Designing a nanobody against a Streptomyces CdiI protein

A proline sits between two glutamates in a loop of our target, a CdiI immunity protein domain-containing protein from Streptomyces. Beside this loop, helices present a hydrophobic patch ringed by acidic residues. Every structure and binding effect described here is computed, and none is measured.

The target sequence: MREQIISAVQALSDPDHQRRVWIERQYPHPGYFDDLTMNIHILYDDTAVLDDPSAAIGTTLRDASEARTIQCLADRLDEILDALEPEADEAAYLGHPLWPGVVEAAAQAHAALTR

The starting nanobody: QVQLVESGGALVQPGGSLRLSCAASGFISSIAYYRWYRQAPGKEREWVAAISRSTGRTTYEDSVKGRFTISRDDARNTVYLQMNSLKPEDTAVYYCAAISKSQAFYRGPSEDLYHWGQGTQVTVSS

Backbone model:
């Protein structure tokens, strides 16, 4: 599970990857797939790390420092969810003024998880 | 999966009040927000109100602002719609819908992504 979290926050931290792969569907080889939904599903559903980061300390997260970076990412995601209508697509998220804050929080989480 | 059961629909007089309930069960920990929709006979389903599960922020369709209040009870996994100053044009089947946080980031036909209740009939007549 921890490796899935690292992979998902890395993808969320990388706008060039998001543009090339999620929007333009430029996959590096046959059989490869990635998009916003897959990474969000990892963080909310598969690992549930965004639901209660402090509860994941001692399992998928090492300490309170990691949990704080994950909580920050969760907060940025909650803000953009509240700002967009339910019918918003990937391009609407990636182009939204709040999306850079998501990218930055994901980058800080990735740095904490990979130190 | 999430399952939703609405209740509380009734016949009321104009100017009256009614409280609808929507009980959620199943995998609810990842719900991003709940919405109320309504559908009058011969009309398309329309959005009425929404509440964010994480922040508690509410939004309303213009025709119900000031009359309707959406709220939640996390301990019971239940969402409410308090409807005051009811008018005949509020007559409809009311539907509760839930969308997970993961589904909120995925754009597709909204009906395919929402978990819907069976609906509850509200009739406002003199």

Numbering runs sequentially along each chain, without an antibody scheme. Initially, the nanobody's Y33 and R35 rest on that proline, target P86, while CDR2 gathers around target D82 and CDR3 covers the hydrophobic patch. Each step mutates the best design so far and is compared with it.

The first step, A104->K in CDR3, is predicted to diminish binding. The alanine's backbone hydrogen-bonds to target Y93, whereas the lysine variant cannot be placed reliably. A long, charged side chain may not fit here.

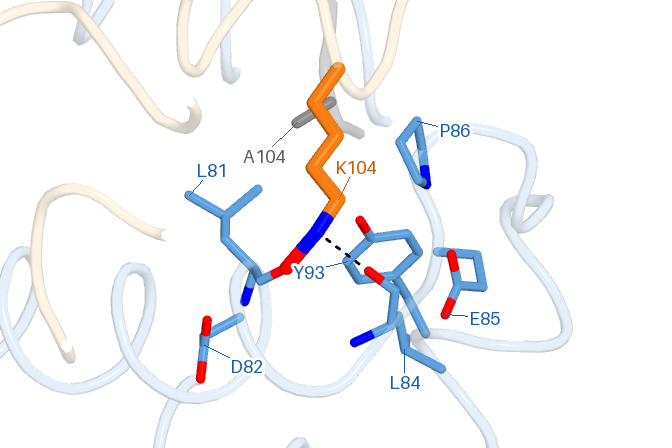
A104->K near target L81, P86 and Y93, with the old side chain gray, the new one orange and target residues blue. Here and below, any dashes link polar atoms that lie close in one sampled model; the text counts only contacts that most of the models share.

With K101->D, also in CDR3, predicted binding diminishes. The lysine lies against target Y44 and L81 and forms a salt bridge with D78. The variant has no dependable pose, plausibly because aspartate puts a negative charge beside that acid.

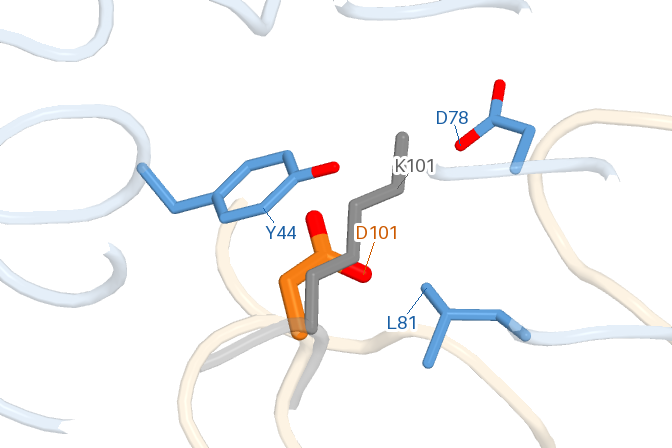
K101->D laid onto the earlier design's pose, beside target Y44, D78 and L81.

K101->L is predicted to diminish binding too, and again the binding position is uncertain. Leucine could mimic lysine's greasy stem but cannot pair with target D78, which suggests that packing alone is insufficient.

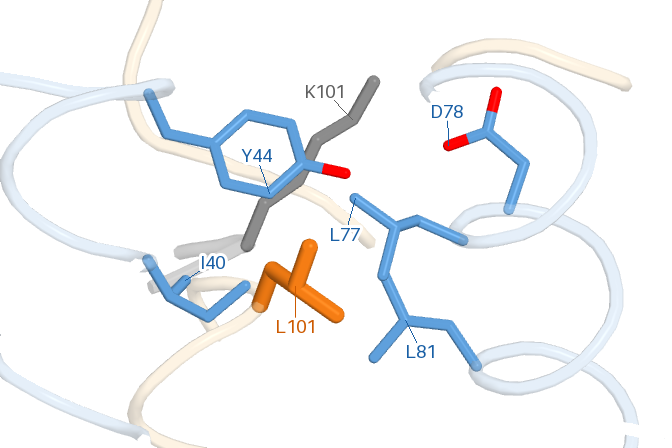
K101->L laid onto the earlier design's pose, near target Y44, D78 and L81.

Q103->G leaves predicted binding about the same and is not kept. Neither residue holds a steady target contact, so even within CDR3 a side chain can apparently be dispensable.

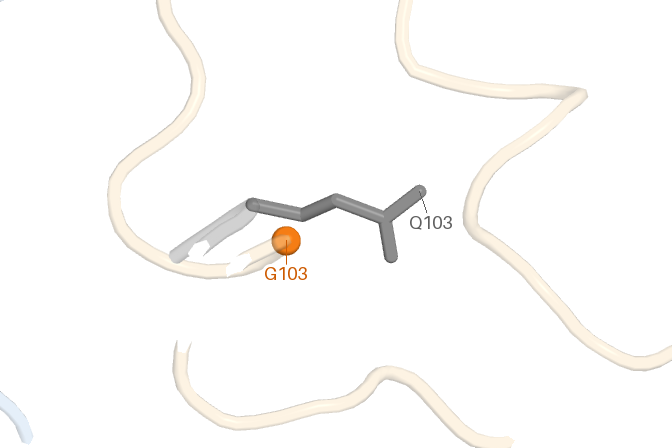
Q103->G, with no target residue close enough to draw.

Together, Y33->W in CDR1 and K101->F and F105->I in CDR3 are predicted to diminish binding. No trustworthy pose emerges. The mutations remove both the lysine's charge and the ring that nestles among target L36, I40, L77, L81 and Y93, but their effects cannot be separated.

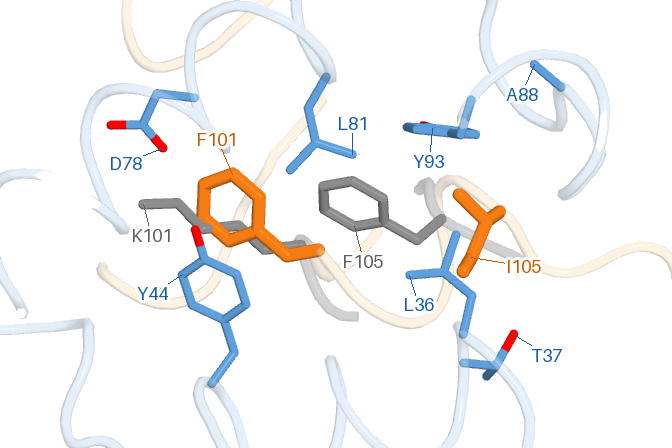
F105->I and K101->F among target L36, Y44, D78, L81 and Y93.

S30->R in CDR1 is predicted to boost binding, and gives the best design so far. Serine only brushes target Y44, while arginine also grazes target A48 and D51. Positive charge may suit this acidic edge, though such light contacts explain little.

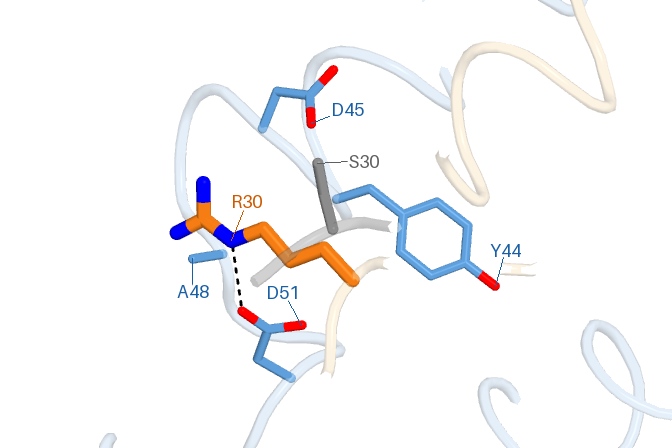
S30->R near target Y44, D45, A48 and D51.

R107->P in CDR3 makes no appreciable difference to predicted binding, so arginine stays. In this design it packs against target D89 and E90 and salt-bridges to the latter, but also sits near the target's positive R25. Proline merely skims the surface. Losing an attraction and a repulsion together may roughly cancel out.

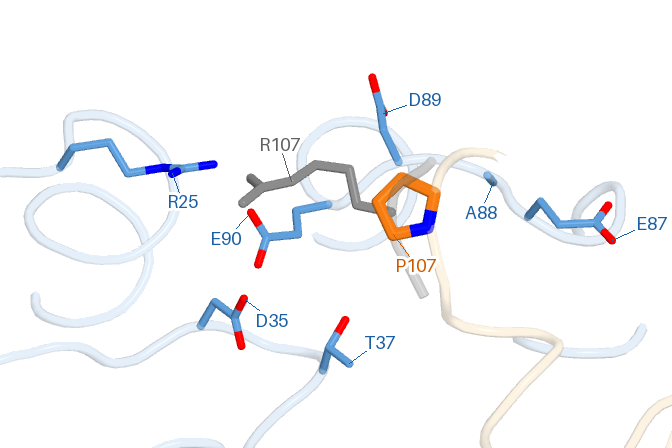
R107->P near target R25, E87, D89 and E90.

Combining Y33->W, T55->R and Y106->I boosts predicted binding, and all three are carried forward. Tryptophan keeps the tyrosine's hydrogen bond to the backbone of target L81, while its packing shifts from that leucine to target D82 and P86. In CDR2, R55 stays on target D82 and adds a salt bridge to E79. In CDR3, I106 only grazes target T37, where tyrosine packed. The broader ring and the new charge pair both look helpful, but neither is tested alone.

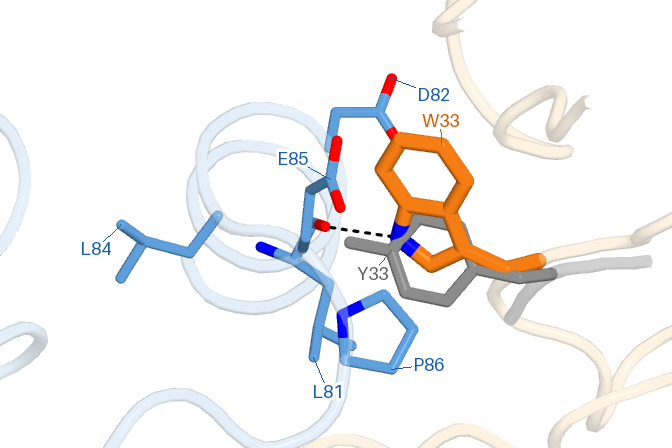
Y33->W beside target L81, D82, E85 and P86.

After R55->K, S102->L and Y114->L, predicted binding is essentially unchanged, and the trio is dropped. K55 loses the salt bridge to target E79, and L114 loses a hydrogen bond to target E87. L102 trades serine's hydrogen bond to target D45 for packing against target I40, H41 and D45, which may offset those losses.

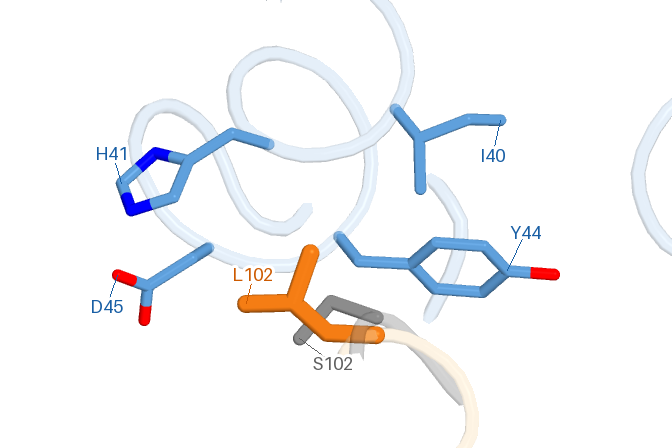
S102->L beside target I40, H41, Y44 and D45.

The reversion R30->S has little effect on predicted binding. By now the arginine forms a salt bridge with target D51, while serine makes no lasting contact. The contacts do not explain why arginine's earlier advantage has faded. R30 is retained.

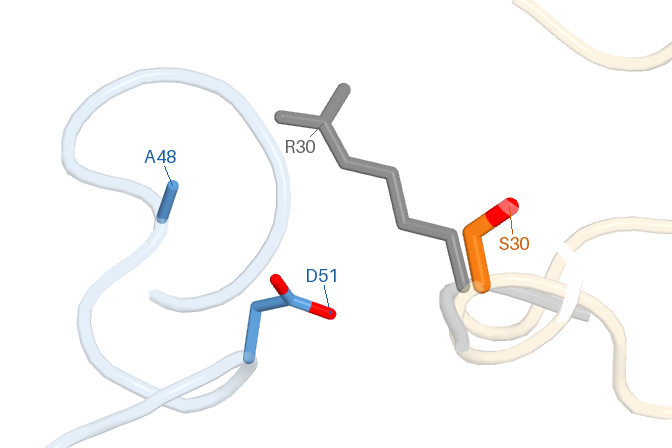
R30->S near target A48 and D51.

R30->N likewise leaves predicted binding level and is set aside. Asparagine lightly touches target Y44, D45 and D51, again suggesting that the salt bridge here is optional.

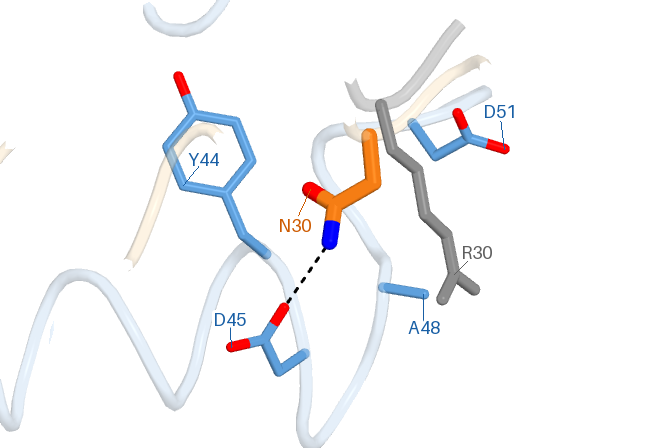
R30->N near target Y44, D45 and D51.

A32->R in CDR1 is predicted to diminish binding. Alanine scarcely reaches target L81, whereas arginine hydrogen-bonds to target Y93 and the backbone of L81 and L84. However, the nanobody's F105 loses its packing against target L36 and I40, and its S102 no longer rests on target Y44. The new bonds seem to come at the cost of unseating CDR3.

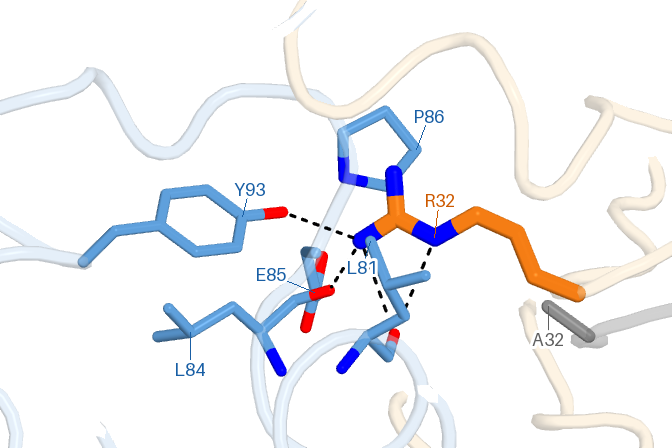
A32->R beside target L81, L84 and Y93.

Making R30->Q, S54->W and Y114->E at once diminishes predicted binding. Tryptophan covers target D78, E79 and D82, where serine had little contact, but the salt bridge to target D51 and the hydrogen bond to target E87 disappear. Earlier steps tolerate each loss separately, so covering acids with a bulky ring or adding negative charge may be responsible.

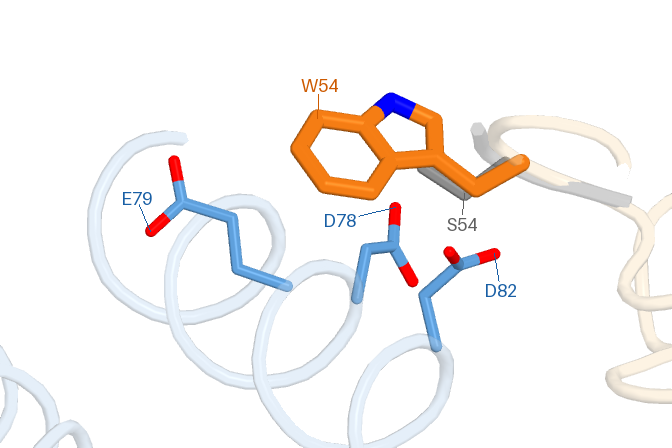
S54->W beside target D78, E79 and D82.

For K101->N, the prediction is diminished binding. Asparagine still lies against target Y44 and L81 but lacks the salt bridge to D78. This is the clearest sign that the charge matters, and it agrees with the aspartate and leucine results.

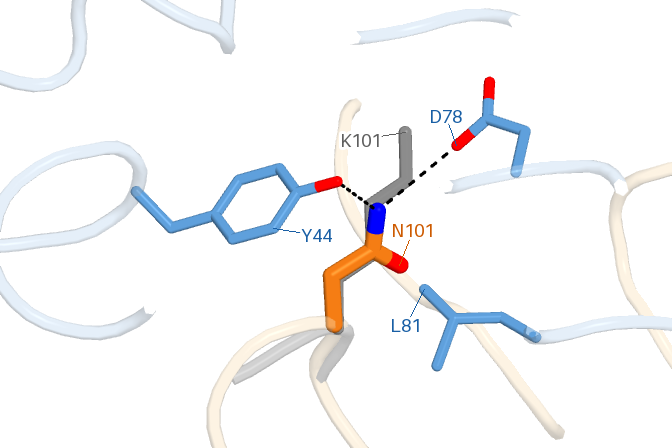
K101->N beside target Y44, D78 and L81.

G56->H in CDR2 hardly moves predicted binding, and glycine stays. Both residues just brush target D82. The nanobody's W33 and R57 gain contacts while its R55 lets go of target D82, apparently an even trade.

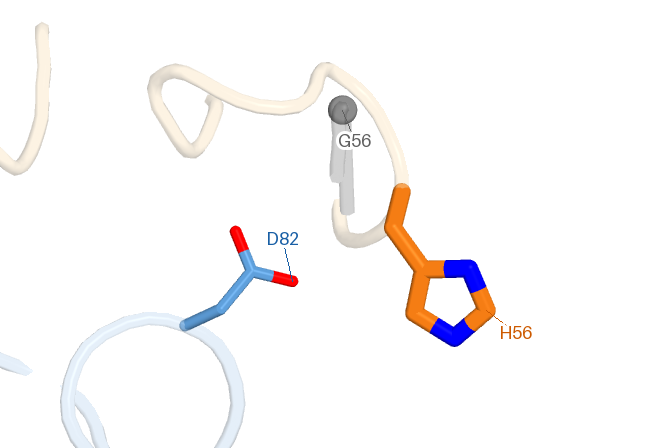
G56->H near target D82.

Jointly, A104->I, F105->N and I106->Y are predicted to diminish binding greatly. I104 takes over the phenylalanine's place among target L36, I40, L81 and Y93, N105 moves to target T37, P86 and D89, and Y106 makes only glancing contact. The loop appears to have shifted, with isoleucine a poor substitute for the aromatic ring, although no single mutation can be blamed.

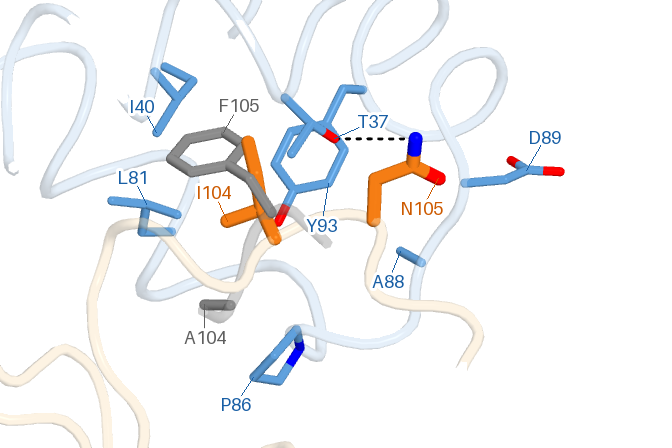
F105->N and A104->I among target T37, I40, L81, P86 and Y93.

R107->P, tried on the current background, is predicted to boost binding and is kept. This time the arginine has no salt bridge to lose, and proline preserves its packing against target D89. The nanobody's G108 and S110 gain backbone hydrogen bonds to target E87, and its Y114 settles against the same glutamate. Proline restricts the backbone, so it may hold CDR3 in a shape that fits this loop.

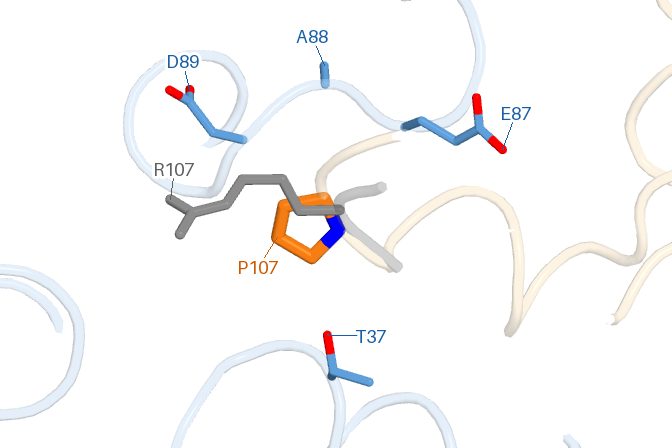
R107->P near target T37, E87, A88 and D89.

With R55->N, K101->W and F105->I, predicted binding diminishes sharply. The variant finds no reliable placement. Position 55 had touched target D82, but the likelier cause is giving up both the salt bridge to target D78 and the ring in the hydrophobic patch.

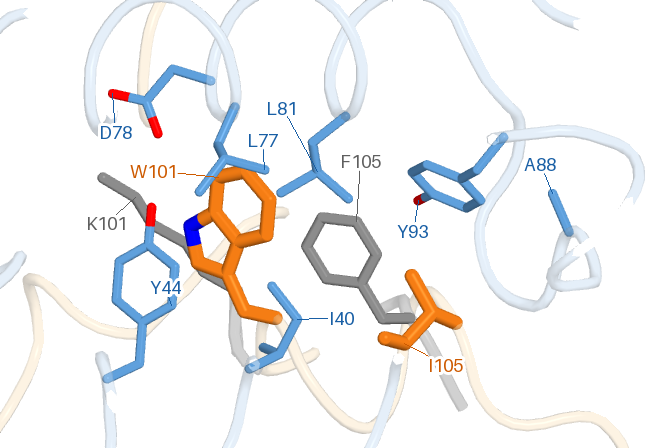
F105->I and K101->W among target I40, Y44, D78, L81 and Y93.

The best design overall carries S30->R, Y33->W, T55->R, Y106->I and R107->P. It is predicted to bind far better than the start, with moderate confidence in the modelled interface.

The final sequence: QVQLVESGGALVQPGGSLRLSCAASGFISRIAWYRWYRQAPGKEREWVAAISRSRGRTTYEDSVKGRFTISRDDARNTVYLQMNSLKPEDTAVYYCAAISKSQAFIPGPSEDLYHWGQGTQVTVSS

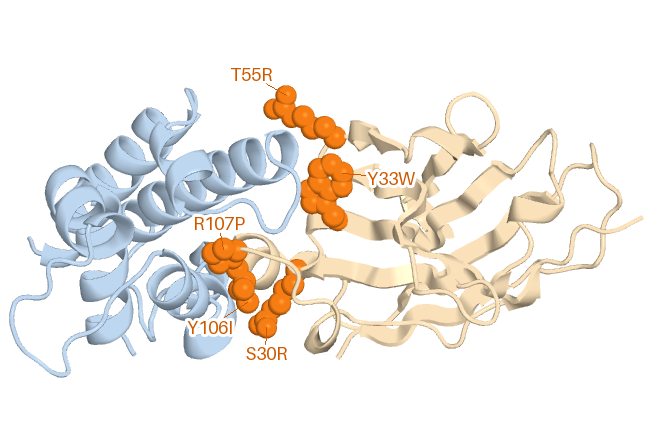
The final complex, with the target pale blue, the nanobody pale orange and side chains that differ from the start as orange spheres.

For this target, the predictions favor a binder anchored through CDR3. Position 101 wants lysine, with its stem on target Y44 and L81 and its charge at D78. Phenylalanine at 105 suits the patch formed by target L36, I40, L81 and Y93, though it is only ever replaced alongside other mutations. A small residue at 104 and, in the final context, proline at 107 appear to let the binder's backbone pair with target E87.

Around that core, the predictions favor the combination that puts the nanobody's W33 on target P86 and its R55 on target D82, while binder positions 30, 56 and 103 tolerate the single swaps tried. They argue against removing the charge at 101, or putting long side chains at 32 and 104, where extra bulk seems to disturb the seating of CDR3.